Shaping a minibinder for a putative quinol monooxygenase

How do you cover a greasy surface when charged and polar groups sit right beside it? That was the problem posed by this site on a putative quinol monooxygenase from Phenylobacterium sp., whose strands and helices mixed valines, leucines and aromatic rings with glutamates and arginines.

Target sequence: MGIGLVVRLKVHPGKGPEFEAAFARQAAGVRANEKGNKLYQLVRSREDKDVYVVMELYDGEADLAVHRDAPHMVENRGVIGPLVAERLGFEIFDAC

Starting minibinder, 64 residues: SEDELTEEELEYYFSILGNLYMYFGMDDLEEIASDDSEDDSEEARKMRRAARQYIAYLRAKAAQ

Here is the predicted structure of the unmutated complex.
């Protein structure tokens, strides 16, 4: 059963461009290395330019574990984490 | 017990917590693990338990 994740977050003021660049490099790693990932998309809120949503889709729970342990994710945490100020939401979905 | 995690549940919750850790760091995990909210659902209790275990795992790994 496929799994969808939606992560809503706010970056530190003025850090949007930096966050977008860091995410783009991370997403390239996901696309190159995670066969079970079907969507890894960043979107920015039109209402608050510091607010983002990450939309993710995986073929199954095993692919989430692959994503968690992937070198491209682990190595990038030190870059992305400091840019994020707040978790606004986190939801999990079954793919239809 | 009712709150004890099976191997499958542990792997599932660890995958979720790892995703949160990626963006929000150890502070978010610690907040989840210490959450004293009145949400006493099975899923909430299991998430808090899994978070404590995941924090211990990450700390042990960092000490290597």
């Amino acid at each position: 059963m496929g799994i969808g994740l939606v992560v809503r977050l706010k970056v530190h003021p003025g850090k949007g461009p930096e966050f977008e660049a860091a995410f783009a490099r991370q997403a390239a790693g996901v696309r190159a290395n995670e066969k079970g990932n079907k969507l890894y998309q960043l979107v920015r809120s039109r209402e608050d330019k510091d607010v983002y949503v990450v939309m993710e889709l995986y073929d199954g729970e095993a692919d989430l574990a692959v994503h968690r342990d992937a070198p491209h994710m682990v190595e990038n945490r030190g870059v992305i984490g400091p840019l994020v100020a707040e978790r606004l939401g986190f939801e999990i979905f079954d793919a239809c | 017990s009712e709150d004890e995690l099976t191997e499958e549940e542990l792997e599932y919750y660890f995958s979720i917590l790892g995703n949160l850790y990626m963006y929000f760091g150890m502070d978010d995990l610690e907040e989840i693990a210490s959450d004293d909210s009145e949400d006493d659902s099975e899923e909430a209790r299991k998430m808090r338990r899994a978070a404590r275990q995941y924090i211990a795992y990450l700390r042990a790994k960092a000490a290597q």

Every structure and effect I describe came from computational prediction, not measurement. The binder began with its first helix lying across the site. Mutations were always in the binder, and each round was built on and compared with the best design so far, which I call the reference.

1. The way I see it, S15V/F24V/G25E/D28Y was a large loss for predicted binding. Binder F24 had nestled against target V7, L9 and V84, D28 had paired with target R87, and S15 had hydrogen-bonded to the backbone of target A65. The variant could not be placed reliably, so I can only suspect that shrinking the ring and removing those polar links contributed.

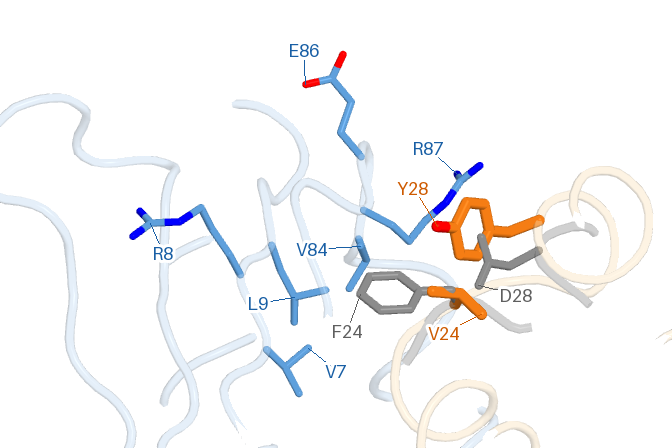
F24V and D28Y near target V7, L9, V84 and R87, with old side chains gray, new ones orange and target residues blue. Each close-up shows one of several predicted models, with close polar atoms joined by dashes; the text follows the consensus of the predictions, so the two can differ.

2. Judged against the reference, F24Q conferred diminished predicted binding. It put a polar amide where the ring had met target V7, L9 and V84. No dependable complex emerged, but glutamine was plausibly a poor partner for those hydrocarbon side chains.

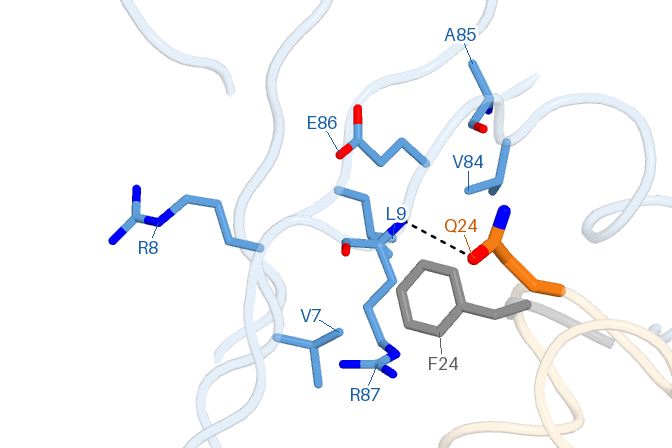
F24Q beside target V7, L9, V84 and R87.

3. Here's my read on E11R/F14I/M22R/Y23H: probably a loss in predicted affinity. Binder E11 had formed a salt bridge with target R68, M22 had rested against target M73 and R77, and Y23 had hydrogen-bonded to target Y40. New arginines near the target's own might have been repelled, though the variant's placement was too uncertain to tell.

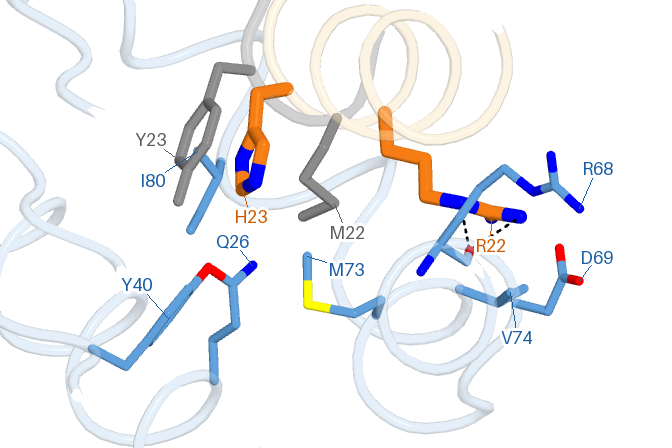
Y23H and M22R with target Y40, R68, M73 and I80.

4. The computed affinity of the S15F/F24M variant, set against the reference, came out behind. The small serine had sat close to target L64 and A65, where a ring might be crowded, and flexible methionine might cover target V7 and L9 less well than phenylalanine. Without a trustworthy structure, both remained guesses.

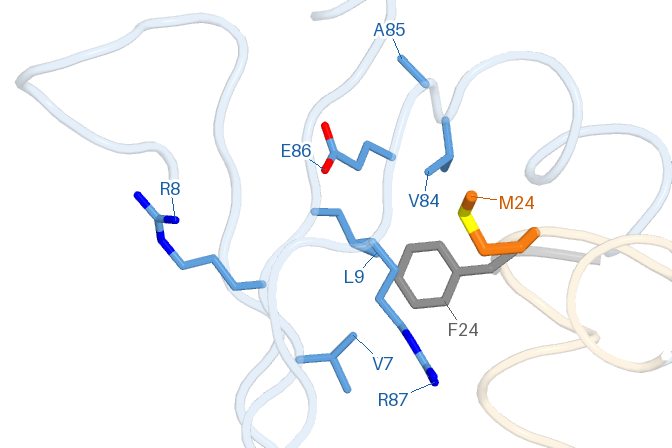
F24M beside target V7, L9, V84 and R87.

5. As I see it, G18F was a gain for predicted binding. Glycine, in the first helix, had only grazed target R68, whereas the new ring lay against both R68 and M73. An aromatic face suits arginine and methionine, so I infer that it filled unused space. Binder E11 also gained a backbone hydrogen bond with target R68. This became the reference.

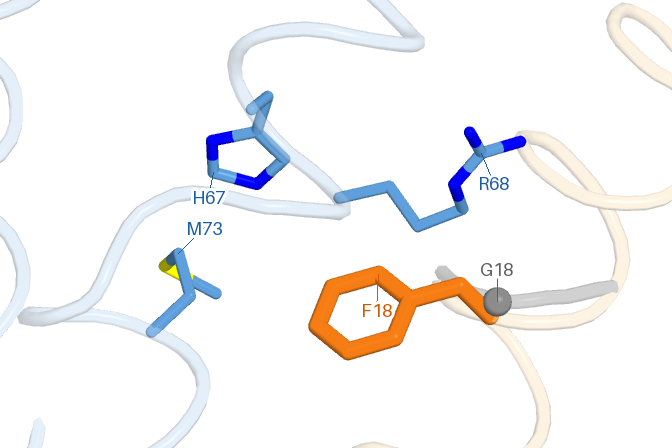
G18F beside target H67, R68 and M73.

6. Compared with that reference, F14W/F24Y weakened modelled binding. Binder F14 had leaned on target R68, which the tryptophan hardly reached. Y24 made hydrogen bonds to the backbone of target R8 and G89, but left L9, V84 and E86. Either loss of packing could have outweighed the new bonds.

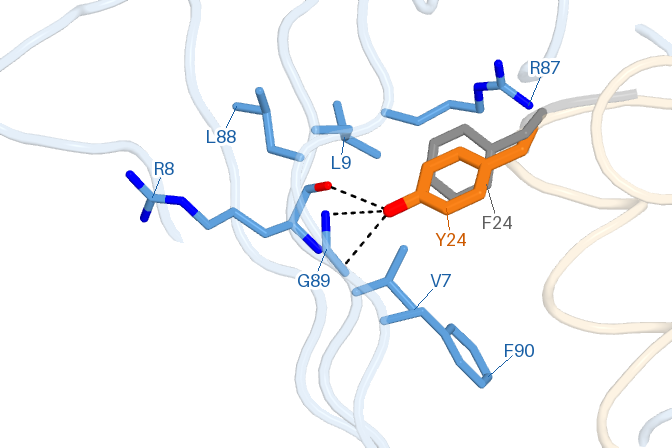
F24Y with target V7, R8, L9, R87 and G89.

7. My read on F18G/Q53L was a probable loss in computed affinity. Removing the ring gave up the packing against target R68 and M73, while binder position 53 had no lasting contact before or after. Together with round 5, that pointed to the missing phenylalanine.

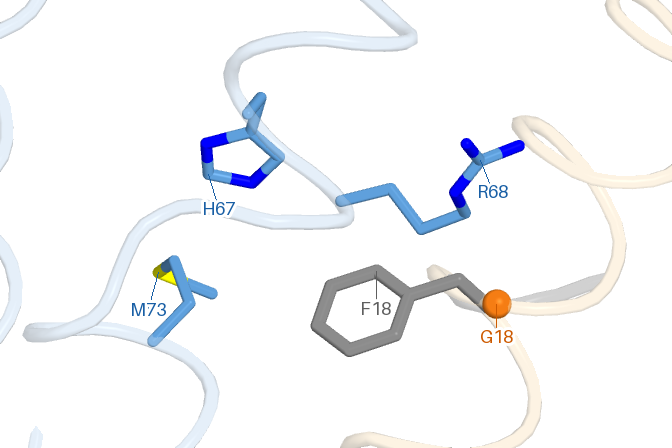
F18G beside target H67, R68 and M73.

8. In predicted affinity, Y12F/F14L/F18L/Y21R came out far behind the reference. Binder F14 and F18 had both covered target R68, while Y12 had met target E61 and Y21 target R77. The variant found no convincing position. Stripping rings from the target's arginines while adding positive charge was one plausible cause.

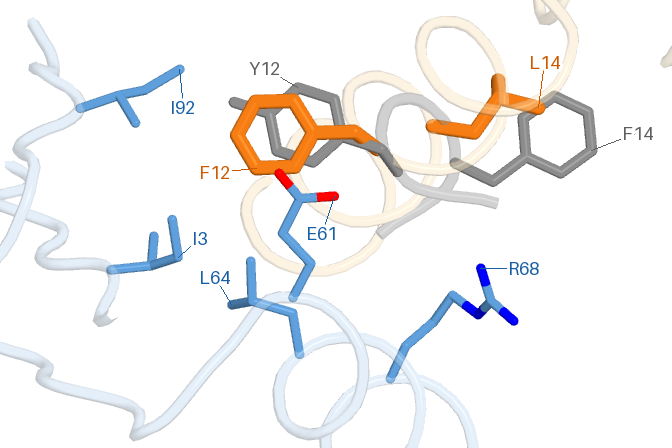
Y12F and F14L near target E61, L64, R68 and I92.

9. The way I see it, Y12F/M22Y/F24Y/D28G was a non-event for predicted binding. Binder Y22 added hydrogen bonds to target Q26 and N76, Y24 again traded packing for backbone bonds, and F12 stayed on target E61. Glycine at 28 surrendered the salt bridge to target R87. Gains and losses may have cancelled, and the reference stood.

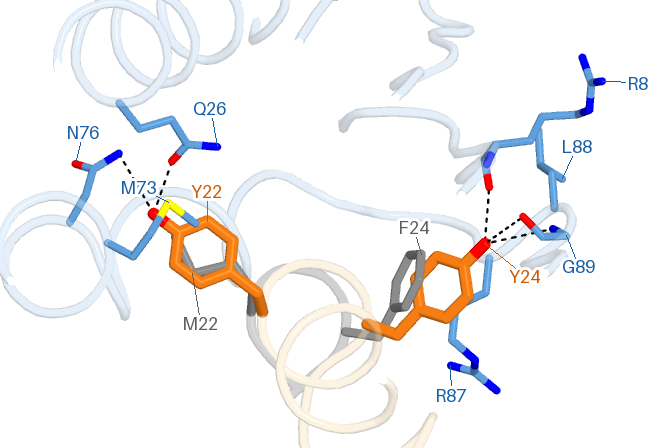
M22Y and F24Y with target R8, Q26, N76 and G89.

10. Judged against the reference, F24Y alone conferred diminished computed binding. Tyrosine reached the backbone of target R8 and G89 but lost L9, V84 and E86, and binder L20 and M22 slipped off target R87 and I80, respectively. In this background, the hydrogen bonds apparently did not repay the disturbed packing.

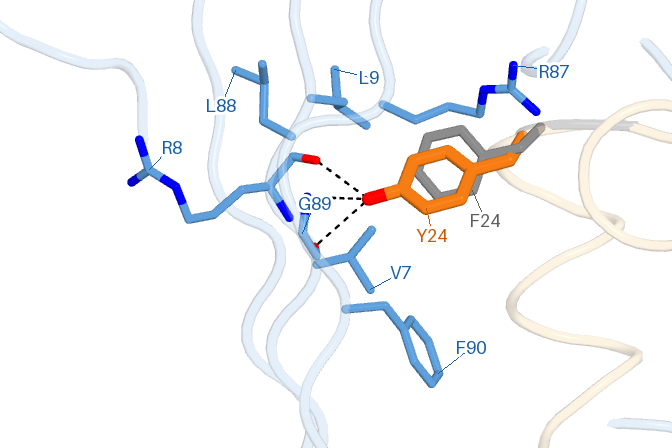
F24Y beside target V7, R8, L9 and G89.

11. Here's my read on I16T/F18L/L20I/M22K: probably a large loss in modelled affinity. Binder I16 and L20 had shared target F90, while F18 and M22 had shared target M73. Threonine and lysine made this oily face more polar, a possible explanation, but no reliable arrangement was available to check it.

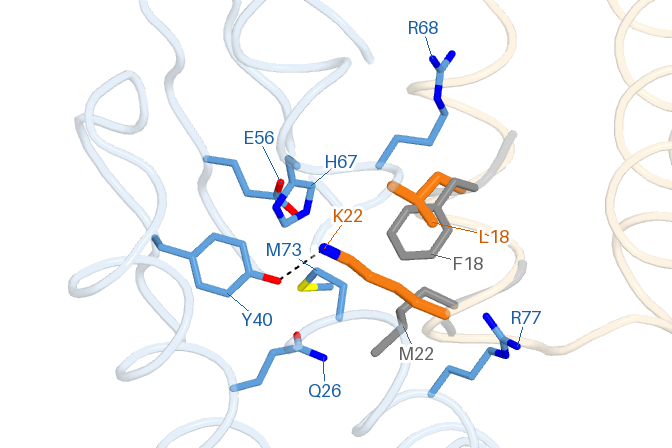
M22K and F18L near target R68, M73 and R77.

12. The expected affinity of I16W/F18Q/Y21E/Y23F fell far behind that of the reference. It added bulk beside target F90 and I92, removed rings from target R68 and R77, and deleted the hydroxyl of binder Y23, which had been hydrogen-bonded to target Q26. With the complex unresolved, I could not apportion blame.

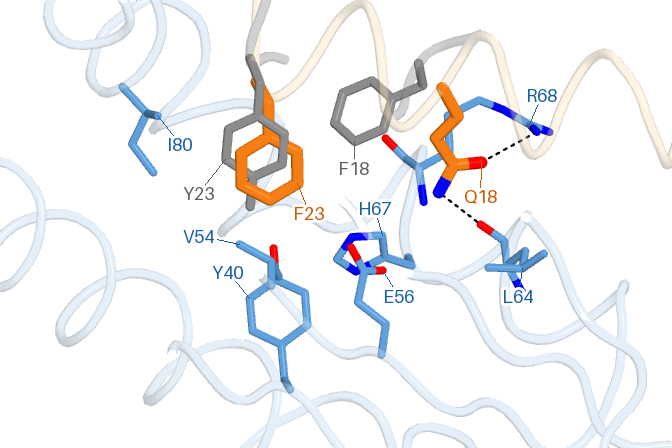
Y23F and F18Q with target Y40, E56, R68 and I80.

13. To my eye, N19K/Y21E was a gain for predicted binding. Binder N19 had simply rested on target F90. Lysine kept that contact, extended along target L5 and H67, hydrogen-bonded to Y40 and H67, and formed a salt bridge with E56. Binder E21 replaced ring packing on target R77 with another salt bridge. Both charges thus found complementary partners, though their separate contributions were unknown. The pair joined the reference.

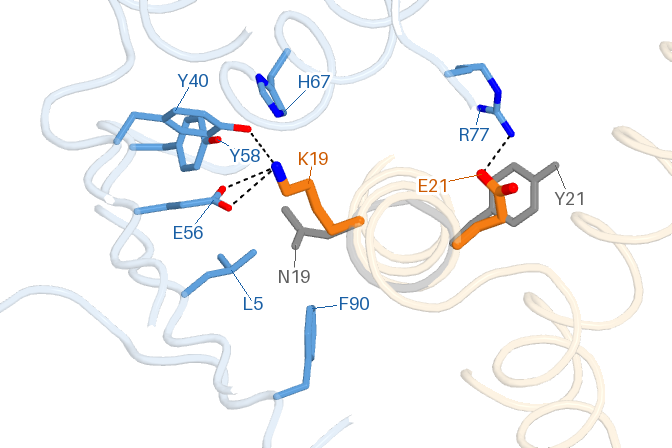
N19K and Y21E with target Y40, E56, H67 and R77.

14. Against the updated reference, E11D/I16F/L20I/Y23K greatly diminished predicted binding. Binder Y23 had lain against target V7 and V54 and hydrogen-bonded to E56. Lysine there might have brought excess charge near binder K19, and the shorter D11 might have struggled to reach target R68. No credible binding geometry emerged to support either idea.

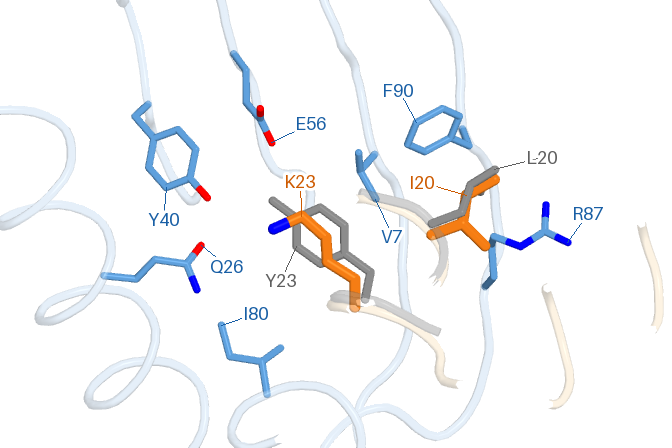
Y23K and L20I near target V7, E56, R87 and F90.

15. I read Y12F as probably making no real difference to computed affinity. The ring stayed against target E61 and also met L64, suggesting that the hydroxyl was dispensable. The reference was unchanged.

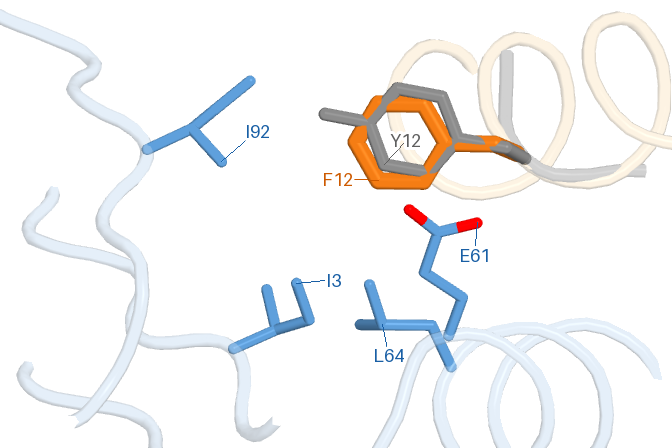
Y12F beside target E61, L64 and I92.

16. The modelled affinity of Y12M/I16E, set against the reference, came out far behind. Methionine still touched target E61, but binder position 16 lost target F90 and kept only I92. I suspect the cost of pulling a carboxylate out of water onto a hydrophobic strand, although Y12M may have contributed.

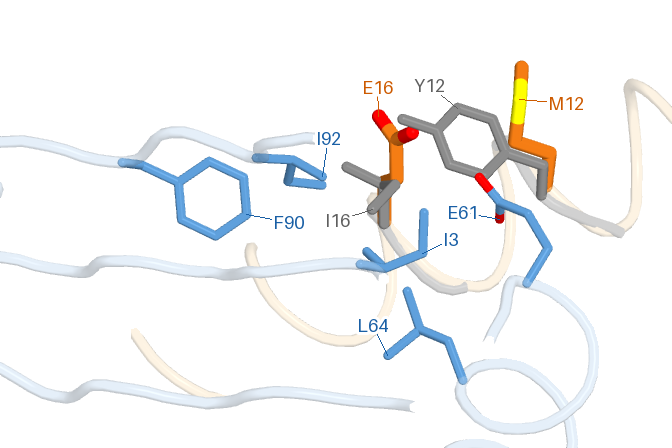
I16E and Y12M with target E61, F90 and I92.

17. The way I see it, E11D/I16M/F18V/F24H was a heavy loss for predicted binding. Binder F18 had spanned target R68, M73 and R77, and F24 had covered target V7, L9 and V84. A small valine and a polar histidine may have undermined both patches, but the variant's position remained uncertain.

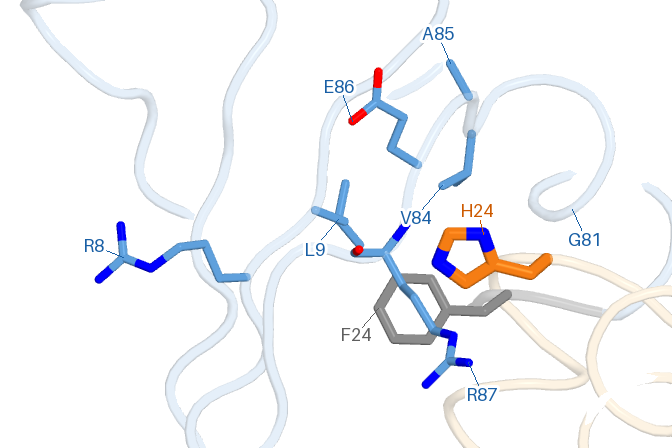
F24H beside target L9, V84 and R87.

18. Judged against the reference, Y12F/M22I/F24Y/L58W conferred improved predicted binding. This time binder Y24 bonded to the backbone of target R8 and G89 while retaining V84 and touching F90, though it lost L9. In the third helix, W58 settled onto target R77, which leucine had only brushed. Binder I22 kept target M73 and added R77 but lost a backbone bond to G81, and F12 reached target I92. No single mutation could claim the credit, and all four were carried forward.

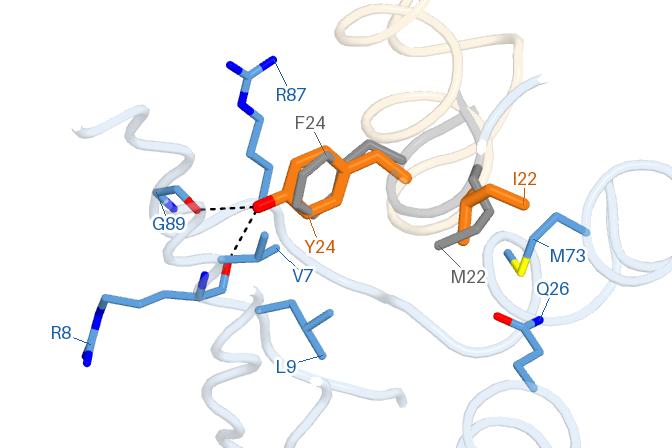
F24Y and M22I with target V7, R8, M73 and G89.

19. Here's my read on F18D: probably a large loss in predicted affinity. Aspartate formed salt bridges with target R68 and R77, yet lost M73, and binder I22 came away from target M73 and R77. I infer that charge pairing could not replace the ring and the packing around it.

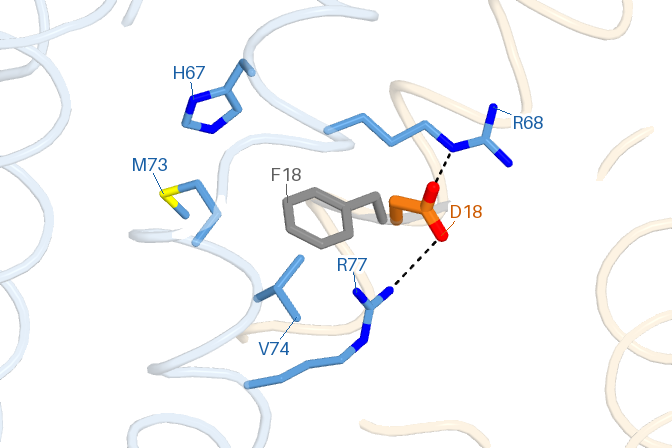
F18D beside target R68, M73 and R77.

The best design was therefore that of round 18, carrying Y12F/G18F/N19K/Y21E/M22I/F24Y/L58W. Its interface was confidently modelled, and its predicted binding was far better than at the start.

Final sequence: SEDELTEEELEFYFSILFKLEIYYGMDDLEEIASDDSEDDSEEARKMRRAARQYIAYWRAKAAQ

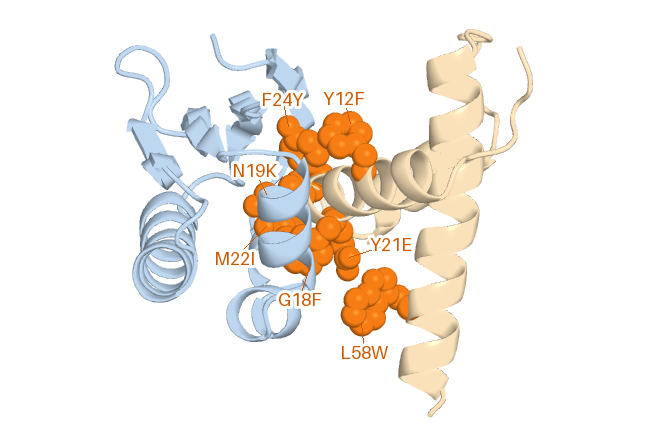
The final complex, with the target pale blue, the binder pale orange and side chains that differ from the start as orange spheres.

So what did this target want? The predictions favored a helix combining hydrophobic coverage with well-placed charges. The clearest case was phenylalanine at binder position 18, against target R68, M73 and R77. Binder K19 and E21 were favored as a pair, facing target E56 and R77. Binder I16 and L20 covered target F90, Y23 met target V7, V54 and E56, and E11 and D28 paired with target R68 and R87, although none of these five was changed alone.

Binder position 24 did best with a large aromatic ring. Tyrosine was worse than phenylalanine on its own, but belonged to the best design alongside F12, I22 and W58. Position 12 accepted either ring. The predictions argued against glycine or aspartate at 18, glutamine at 24 and, less directly, an acid at 16. Above all, they favored keeping hydrophobic packing intact when adding a hydrogen bond or salt bridge.